# Mutating a minibinder against Devosia molybdenum cofactor guanylyltransferase

The starting design is a helical, 74-residue minibinder that rests its second and third helices against molybdenum cofactor guanylyltransferase from Devosia. All structures and binding effects here are computed, not measured.

Target: MRRYGLILAGGQGERLGHVRKADLRIGGIRLIERVAARFSALETPILVSIAQEQHLALDGAIPLPDALPTRSGPMAGIYAALDYLGEEVDEQSVLIVAAVDTPFLPENYVARLTEPLAAGHTAAFARWNGTDYPTNAAFRIAEVRNHLRALPMDSRPNGPKSLLAALGAAPVEWSDSSGENPFANCNTLEELIFLGRRARDAAK

Starting design: REEIERAMEKLKESVEDVPDDDVLEVIVRQLRQALESPNPTEEFKEVLDRVRKLLKDNSEFQEVLDAIEEVFLD

The two are predicted to dock like this:
């Protein structure tokens, strides 16, 4: 089973004063670097969905500018990755997706999300304490591509949550004893301060 | 308005011993957004008040916020 990684990094951080979230640091490390570390075991280059005018500062990664002006948000990044990978990927290939604003992904992120795919599910997504994280998900590439191509354009999902529902995706529950949310997002100043303190406390 | 922006940039440059988070950069950007809003005086003070509450335990940051507010009131 070949595994491909995609980081969704196209957001402008509107609630953070229009910063590039990927370049924000917590504990001295950029959000994109923290997320990319979860893909370090993959033998394929990391794909990174960015806005068309943005520069990507991540060594060895492949930037995927959003080429579809009628698509926005996480779905635009997923479409760009499916188009980039093309038809030559084998039927056992999977795409592991992470949002750039989840800097504390668990070390077993890739392994846990691929388990339902190996068991025959088309897709999987992260869940923690009953909350679903549809931008932290995994897909069987050939099957999701065929599913989307079989739909009329006006019937295609508008976002990852809808896509996962249409594919009958399996939830993957992270139920460890830590009590801290591994999928905590960084979208506001309050969250940036909280996650920064979390990063500093972990370094003690 | 240009004086306030220069003061914020100068203060950003002078606070070099910031924690390894980009909190100050985000604060400066939110204050700039407030100055460009339809109600700049009220929105600027709202951002300052929120930041003071969030960082109440950091006295050095409170001093930076005091300096920014003094420039704004001038």
């Amino acid at each position: 089973m070949r595994r491909y990684g995609l980081i969704l990094a196209g957001g402008q951080g509107e609630r953070l004063g229009h910063v590039r979230k990927a370049d924000l640091r917590i504990g001295g490390i950029r959000l994109i670097e923290r997320v990319a570390a979860r893909f370090s075991a993959l033998e394929t280059p990391i794909l990174v969905s960015i806005a068309q005018e943005q520069h990507l500062a991540l060594d060895g990664a492949i930037p995927l500018p959003d080429a579809l002006p009628t698509r926005s948000g996480p779905m635009a990044g997923i479409y760009a990755a499916l188009d980039y990978l093309g038809e030559e990927v084998d039927e056992q290939s999977v795409l592991i997706v992470a949002a750039v604003d989840t800097p504390f992904l668990p070390e077993n992120y890739v392994a846990r999300l691929t388990e339902p795919l190996a068991a025959g599910h088309t897709a999987a997504f992260a869940r923690w304490n009953g909350t679903d994280y549809p931008t932290n998900a995994a897909f069987r590439i050939a099957e999701v591509r065929n599913h989307l191509r079989a739909l009329p354009m006006d019937s295609r999902p508008n976002g990852p949550k809808s896509l996962l529902a249409a594919l009958g995706a399996a939830p993957v529950e992270w139920s460890d004893s830590s009590g801290e949310n591994p999928f905590a997002n960084c979208n506001t100043l309050e969250e940036l301060i909280f996650l920064g303190r979390r990063a500093r406390d972990a370094a003690k | 308005r240009e004086e306030i922006e220069r003061a914020m940039e100068k203060l950003k440059e002078s606070v070099e011993d910031v924690p390894d988070d980009d909190v100050l950069e985000v604060i400066v950007r939110q204050l700039r957004q407030a100055l460009e809003s339809p109600n700049p005086t009220e929105e600027f003070k709202e951002v300052l008040d929120r930041v003071r509450k969030l960082l109440k335990d950091n006295s050095e940051f409170q001093e930076v916020l005091d300096a920014i507010e003094e420039v704004f009131l001038d």

Binder V23, V26, I27, L54 and L55 cover a hydrophobic patch formed by the target's helical L189, L192 and I193 and its loop residue L16. At one edge, binder D20 and D21 meet target G27 and G28, while D21 and D22 form salt bridges with target R200 and R25, respectively. Binder R29, Q30 and Q33 follow the target loop from R15 to V19.

## D20N and V23R

With D20N and V23R, predicted affinity decreases sharply. The candidate has no reliable pose, but binder V23 normally sits on target L192 and I193, where a charged arginine is plausibly costly to bury.

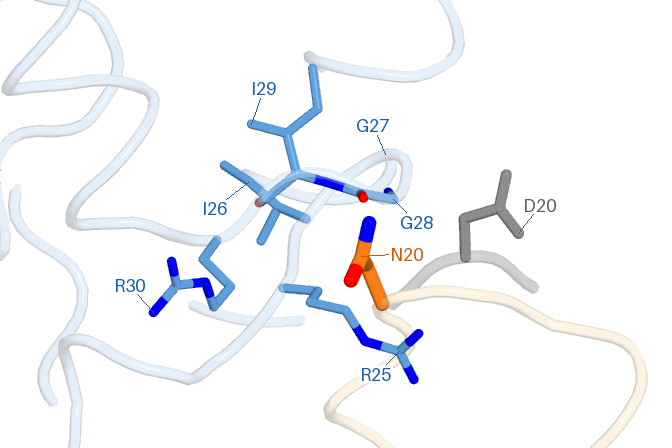
D20N overlaid on the earlier pose near target G27 and G28, with the old side chain gray, the new one orange and target residues blue. The close-ups each come from a single predicted structure, whose polar contacts are dashed; a bond that most other predictions lack is treated as absent in the text.

## V51A, L54F and L55F

V51A, L54F and L55F are expected to hurt. Both binder leucines originally contact target I193, and L54 also reaches L189 and E190. Rigid rings may fit this helical surface poorly, though the candidate's placement is too uncertain to tell.

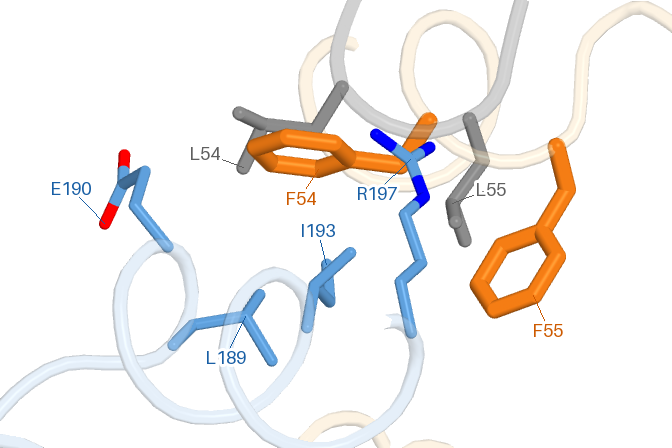
L54F and L55F beside target L189, E190 and I193.

## D20T and D21Q

Computed binding goes down with D20T and D21Q. No dependable pose emerges, but glutamine cannot reproduce the salt bridge from binder D21 to target R200, and removing both acids may weaken attraction to this arginine-rich edge.

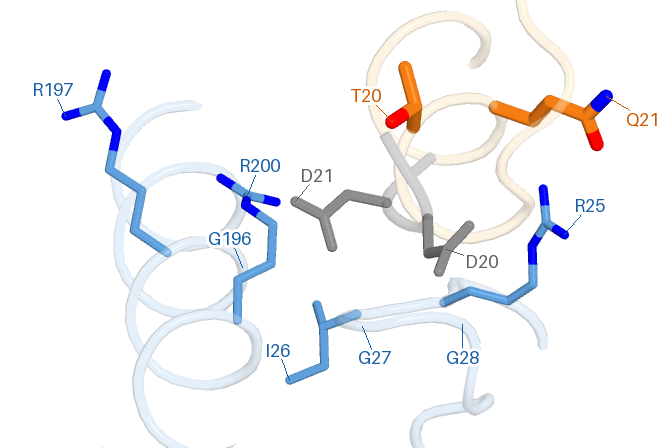
D20T and D21Q overlaid on the earlier pose near target G27, G28 and R200.

## D22L, R50S and V51T

The predicted effect of D22L, R50S and V51T is strongly negative, and the pose is unresolved. Binder R50 and V51 have little contact to lose. D22, however, engages both the charge and the backbone of target R25, and a leucine side chain can bond to neither.

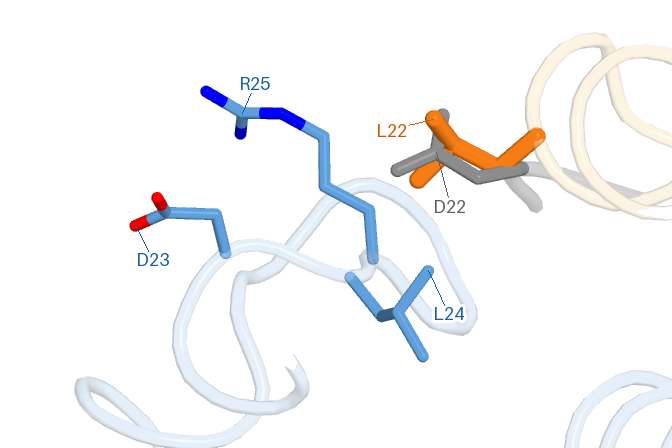
D22L beside target D23, L24 and R25.

## E9L, D22S and R32G

Predicted affinity increases with E9L, D22S and R32G, and this becomes the working design. Binder S22 still hydrogen-bonds to the backbone of target R25, but the salt bridge goes, as does binder D20's hold on target G27 and G28. Binder positions 9 and 32 make no lasting contact, so the interface does not explain the gain.

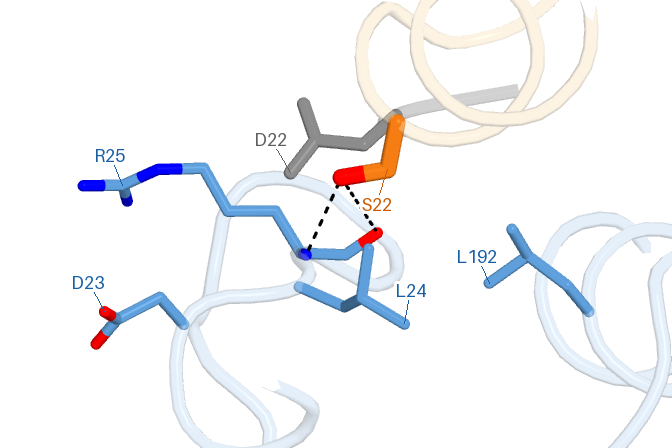
D22S among target L24, R25 and L192.

## V23Y, I27M and R29K

Together, V23Y, I27M and R29K are expected to hurt. Binder Y23 stays on target L192 and I193, but M27 only grazes target L189, and K29 loses arginine's contacts with target G17 and the H18 backbone. These losses may outweigh binder D21's new hydrogen bonds to target G27 and G28.

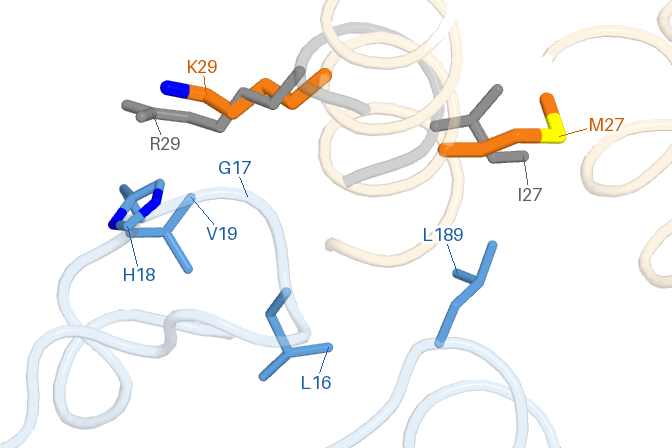
R29K and I27M with target G17, H18, V19 and L189.

## D20R and N58E

D20R and N58E leave computed binding about the same. Binder position 20 gives up a salt bridge to target R200, while E58 forms bridges to target R197 and R200. Loss and gain may cancel, and the working design stays as it is.

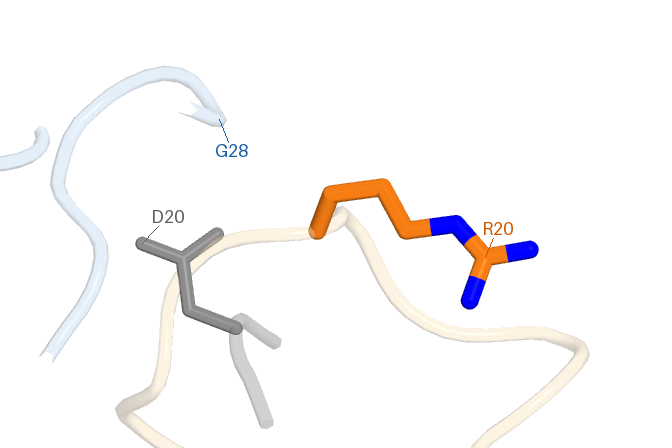
D20R near target G28, with the old binder overlaid on the new pose.

## V18H, N58E and D74G

V18H, N58E and D74G are expected to help, and all are carried forward. Where binder N58 makes no steady contact, E58 lies against target I193 and pairs with R197 and R200. Binder D20 and S22 also gain backbone hydrogen bonds. With binder positions 18 and 74 off the interface, the glutamate is the likeliest contributor, though it is not tested alone.

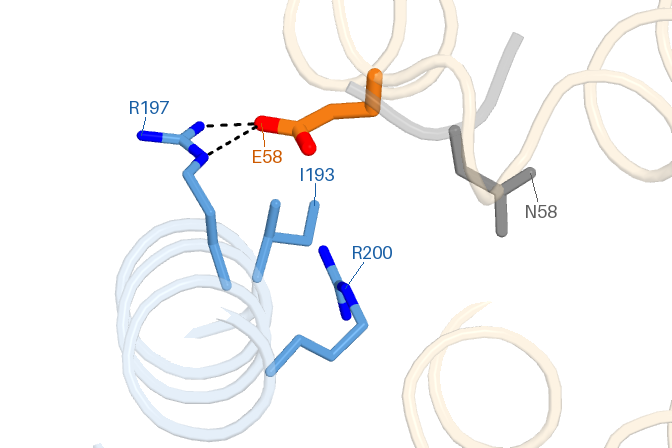
N58E near target I193, R197 and R200, with the old binder overlaid on the new pose.

## E25L, Q33E and A67E

The predicted effect of E25L, Q33E and A67E is roughly neutral, and none is kept. Binder E33 preserves glutamine's contacts with target G17 and H18, and position 67 stays clear. Binder L25 settles against target V19, perhaps offset by lost packing at binder E58 and E60.

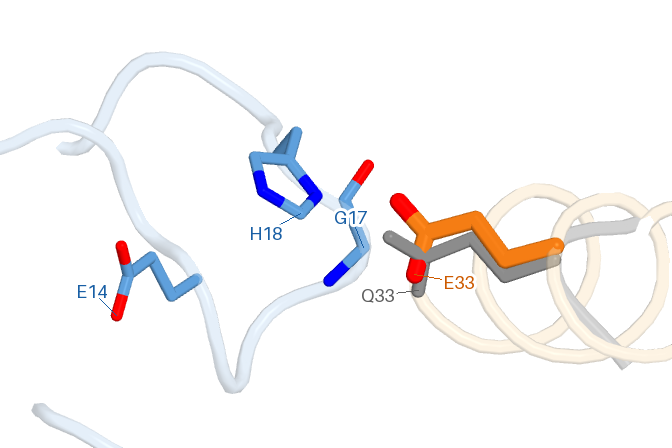
Q33E beside target E14, G17 and H18.

## P19Q and S22V

Computed binding goes down steeply with P19Q and S22V, leaving no trustworthy pose. Valine puts a branched, nonpolar group where binder S22 hydrogen-bonds to the backbone of target R25. Binder P19 hardly reaches the target, but replacing it could loosen its loop.

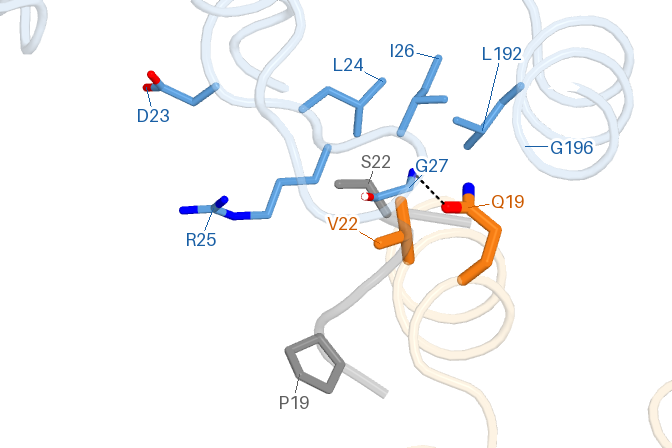
S22V and P19Q near target L24, R25 and I26.

## V26A and Q30R

Predicted affinity is essentially unchanged by V26A and Q30R, so neither is adopted. Binder A26 loses most of valine's packing on target L16, L189 and L192, while position 30 trades a hydrogen bond to target R15 for contact with L189. The pose also shifts, making any compensation hard to assign.

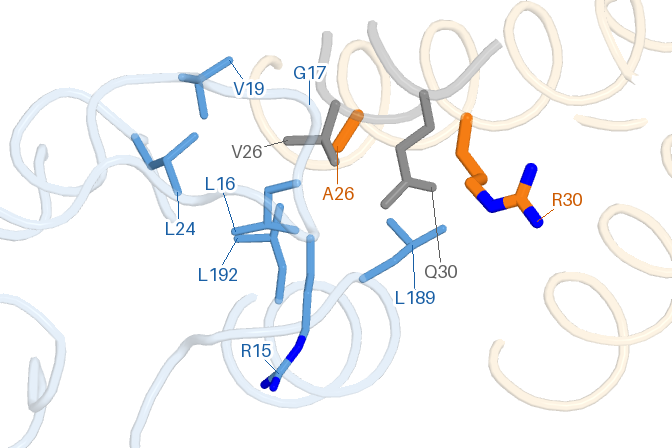
V26A and Q30R among target R15, L16, L189 and L192.

## Q30L and K53R

With Q30L and K53R, computed binding goes up, and both join the working design. Binder L30 gives up the hydrogen bond to the backbone of target R15 and leans on L189, plausibly extending the hydrophobic interface. Binder R53 makes no steady contact, although nearby R50 gains a salt bridge to target E190.

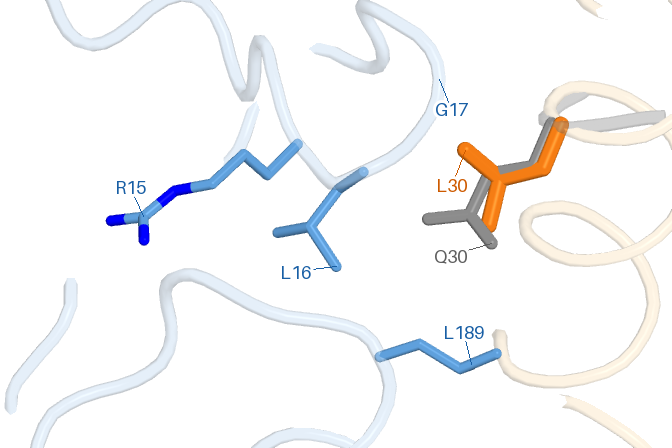
Q30L beside target R15, L16 and L189.

## R29L, Q33Y and R50K

R29L, Q33Y and R50K are expected to hurt badly. In the working design, binder R29 and Q33 hold target G17 through V19, and binder R50 pairs with target E190. The candidate cannot be placed with confidence, but since lysine keeps the charge, disruption along the target loop seems the likelier cause.

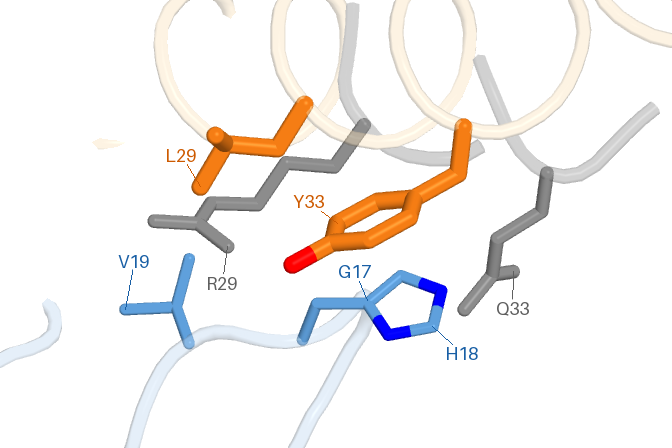
R29L and Q33Y beside target G17, H18 and V19.

## D21W, S22Q and R50H

Predicted affinity decreases greatly with D21W, S22Q and R50H. Binder W21 and H50 lose the salt bridges to target R200 and E190. Binder Q22 still bonds to the backbone of target R25, but its extra length may displace the helix, since binder V23 loses target I193 and binder V26 loses target L192.

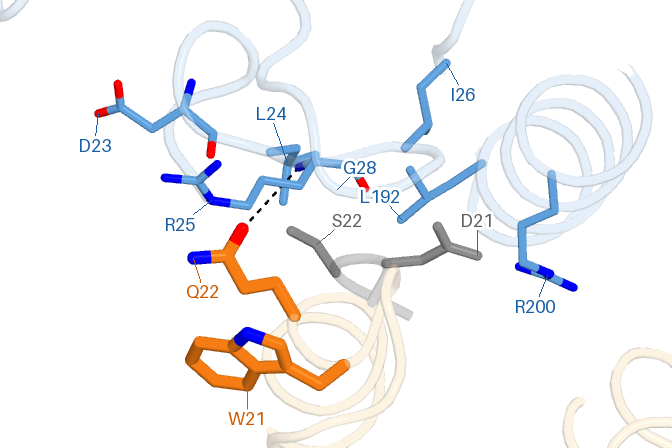
S22Q and D21W with target L24, R25 and R200.

## E43D and R52K

The predicted effect of E43D and R52K is positive, and both are carried forward. Neither binder position steadily touches the target before or after. Binder D21 even loses its hydrogen bond to target G27, and binder R50 its bridge to target E190, so the contacts offer no explanation.

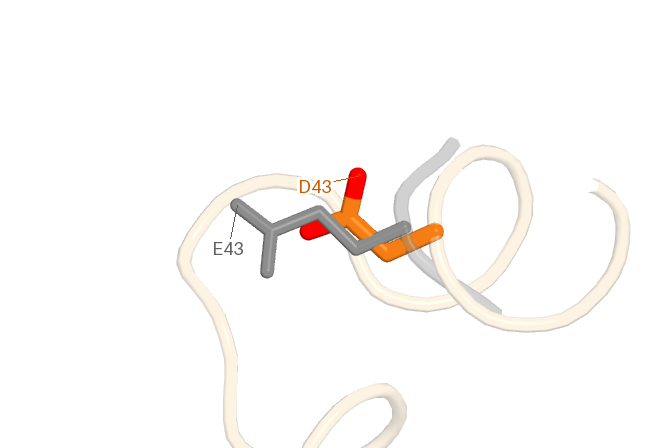
E43D, with no target residue close enough to draw.

## Q33V and P38G

Computed binding goes far down with Q33V and P38G. Binder Q33 only brushes target G17 and H18 at this stage; valine loses even that, and binder E58 comes off target I193. These changes seem too small for the result. Valine's weak helix preference or glycine's flexibility could instead unsettle the binder.

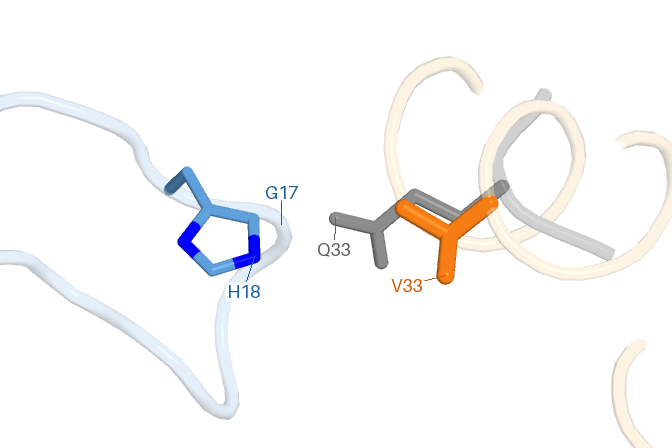
Q33V near target G17 and H18.

## S22E, I27V and L55I

S22E, I27V and L55I have a strongly negative predicted effect. Binder V27 and I55 keep their respective contacts with target L189 and I193, though binder E58 slips off I193. Binder E22 lies against target L24 and R25 but loses serine's hydrogen bonds, suggesting that glutamate is too long for this close approach.

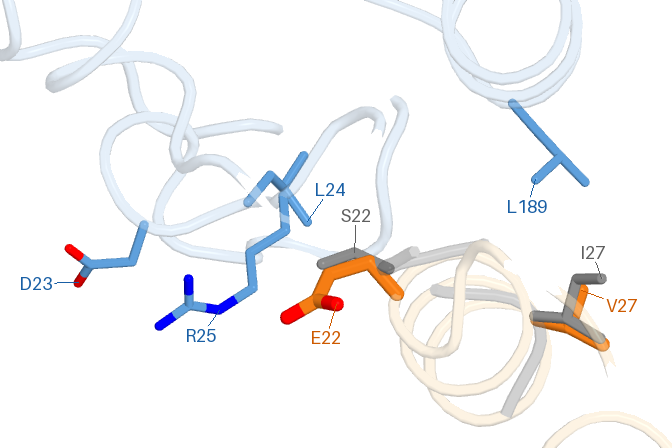
S22E and I27V with target L24, R25 and L189.

## The final design and what the target wants

The best design is the candidate that adds E43D and R52K, having inherited E9L, V18H, D22S, Q30L, R32G, K53R, N58E and D74G. Its predicted binding is far better than the starting design's, and its interface is modelled with confidence.

Final design: REEIERAMLKLKESVEDHPDDSVLEVIVRLLGQALESPNPTEDFKEVLDRVKRLLKDESEFQEVLDAIEEVFLG

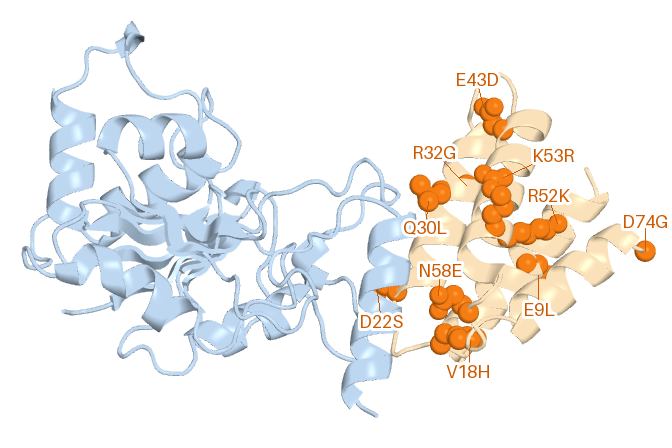
The final complex, with the target pale blue, the binder pale orange and side chains that differ from the start as orange spheres.

The predictions favor an aliphatic center, with binder V23, V26, I27, L30, L54 and L55 covering target L16, L189, L192 and I193. Beside it, they favor acids at binder positions 21 and 58, facing target R200 and, for E58, R197 as well. Binder D20 and S22 pair backbone to backbone with the target loop from R25 to G28, and position 22 appears to need a small, polar side chain. Along target G17 to V19, the preference is for binder R29, with glutamine or glutamate at position 33.

The substitutions to avoid are leucine, valine, glutamine or glutamate at binder position 22, arginine or tyrosine at 23, phenylalanine at 54 and 55, valine or tyrosine at 33, and replacements of D21 or R29. Each appears only alongside other mutations, so these cautions are inferences from the predicted behavior of whole candidates.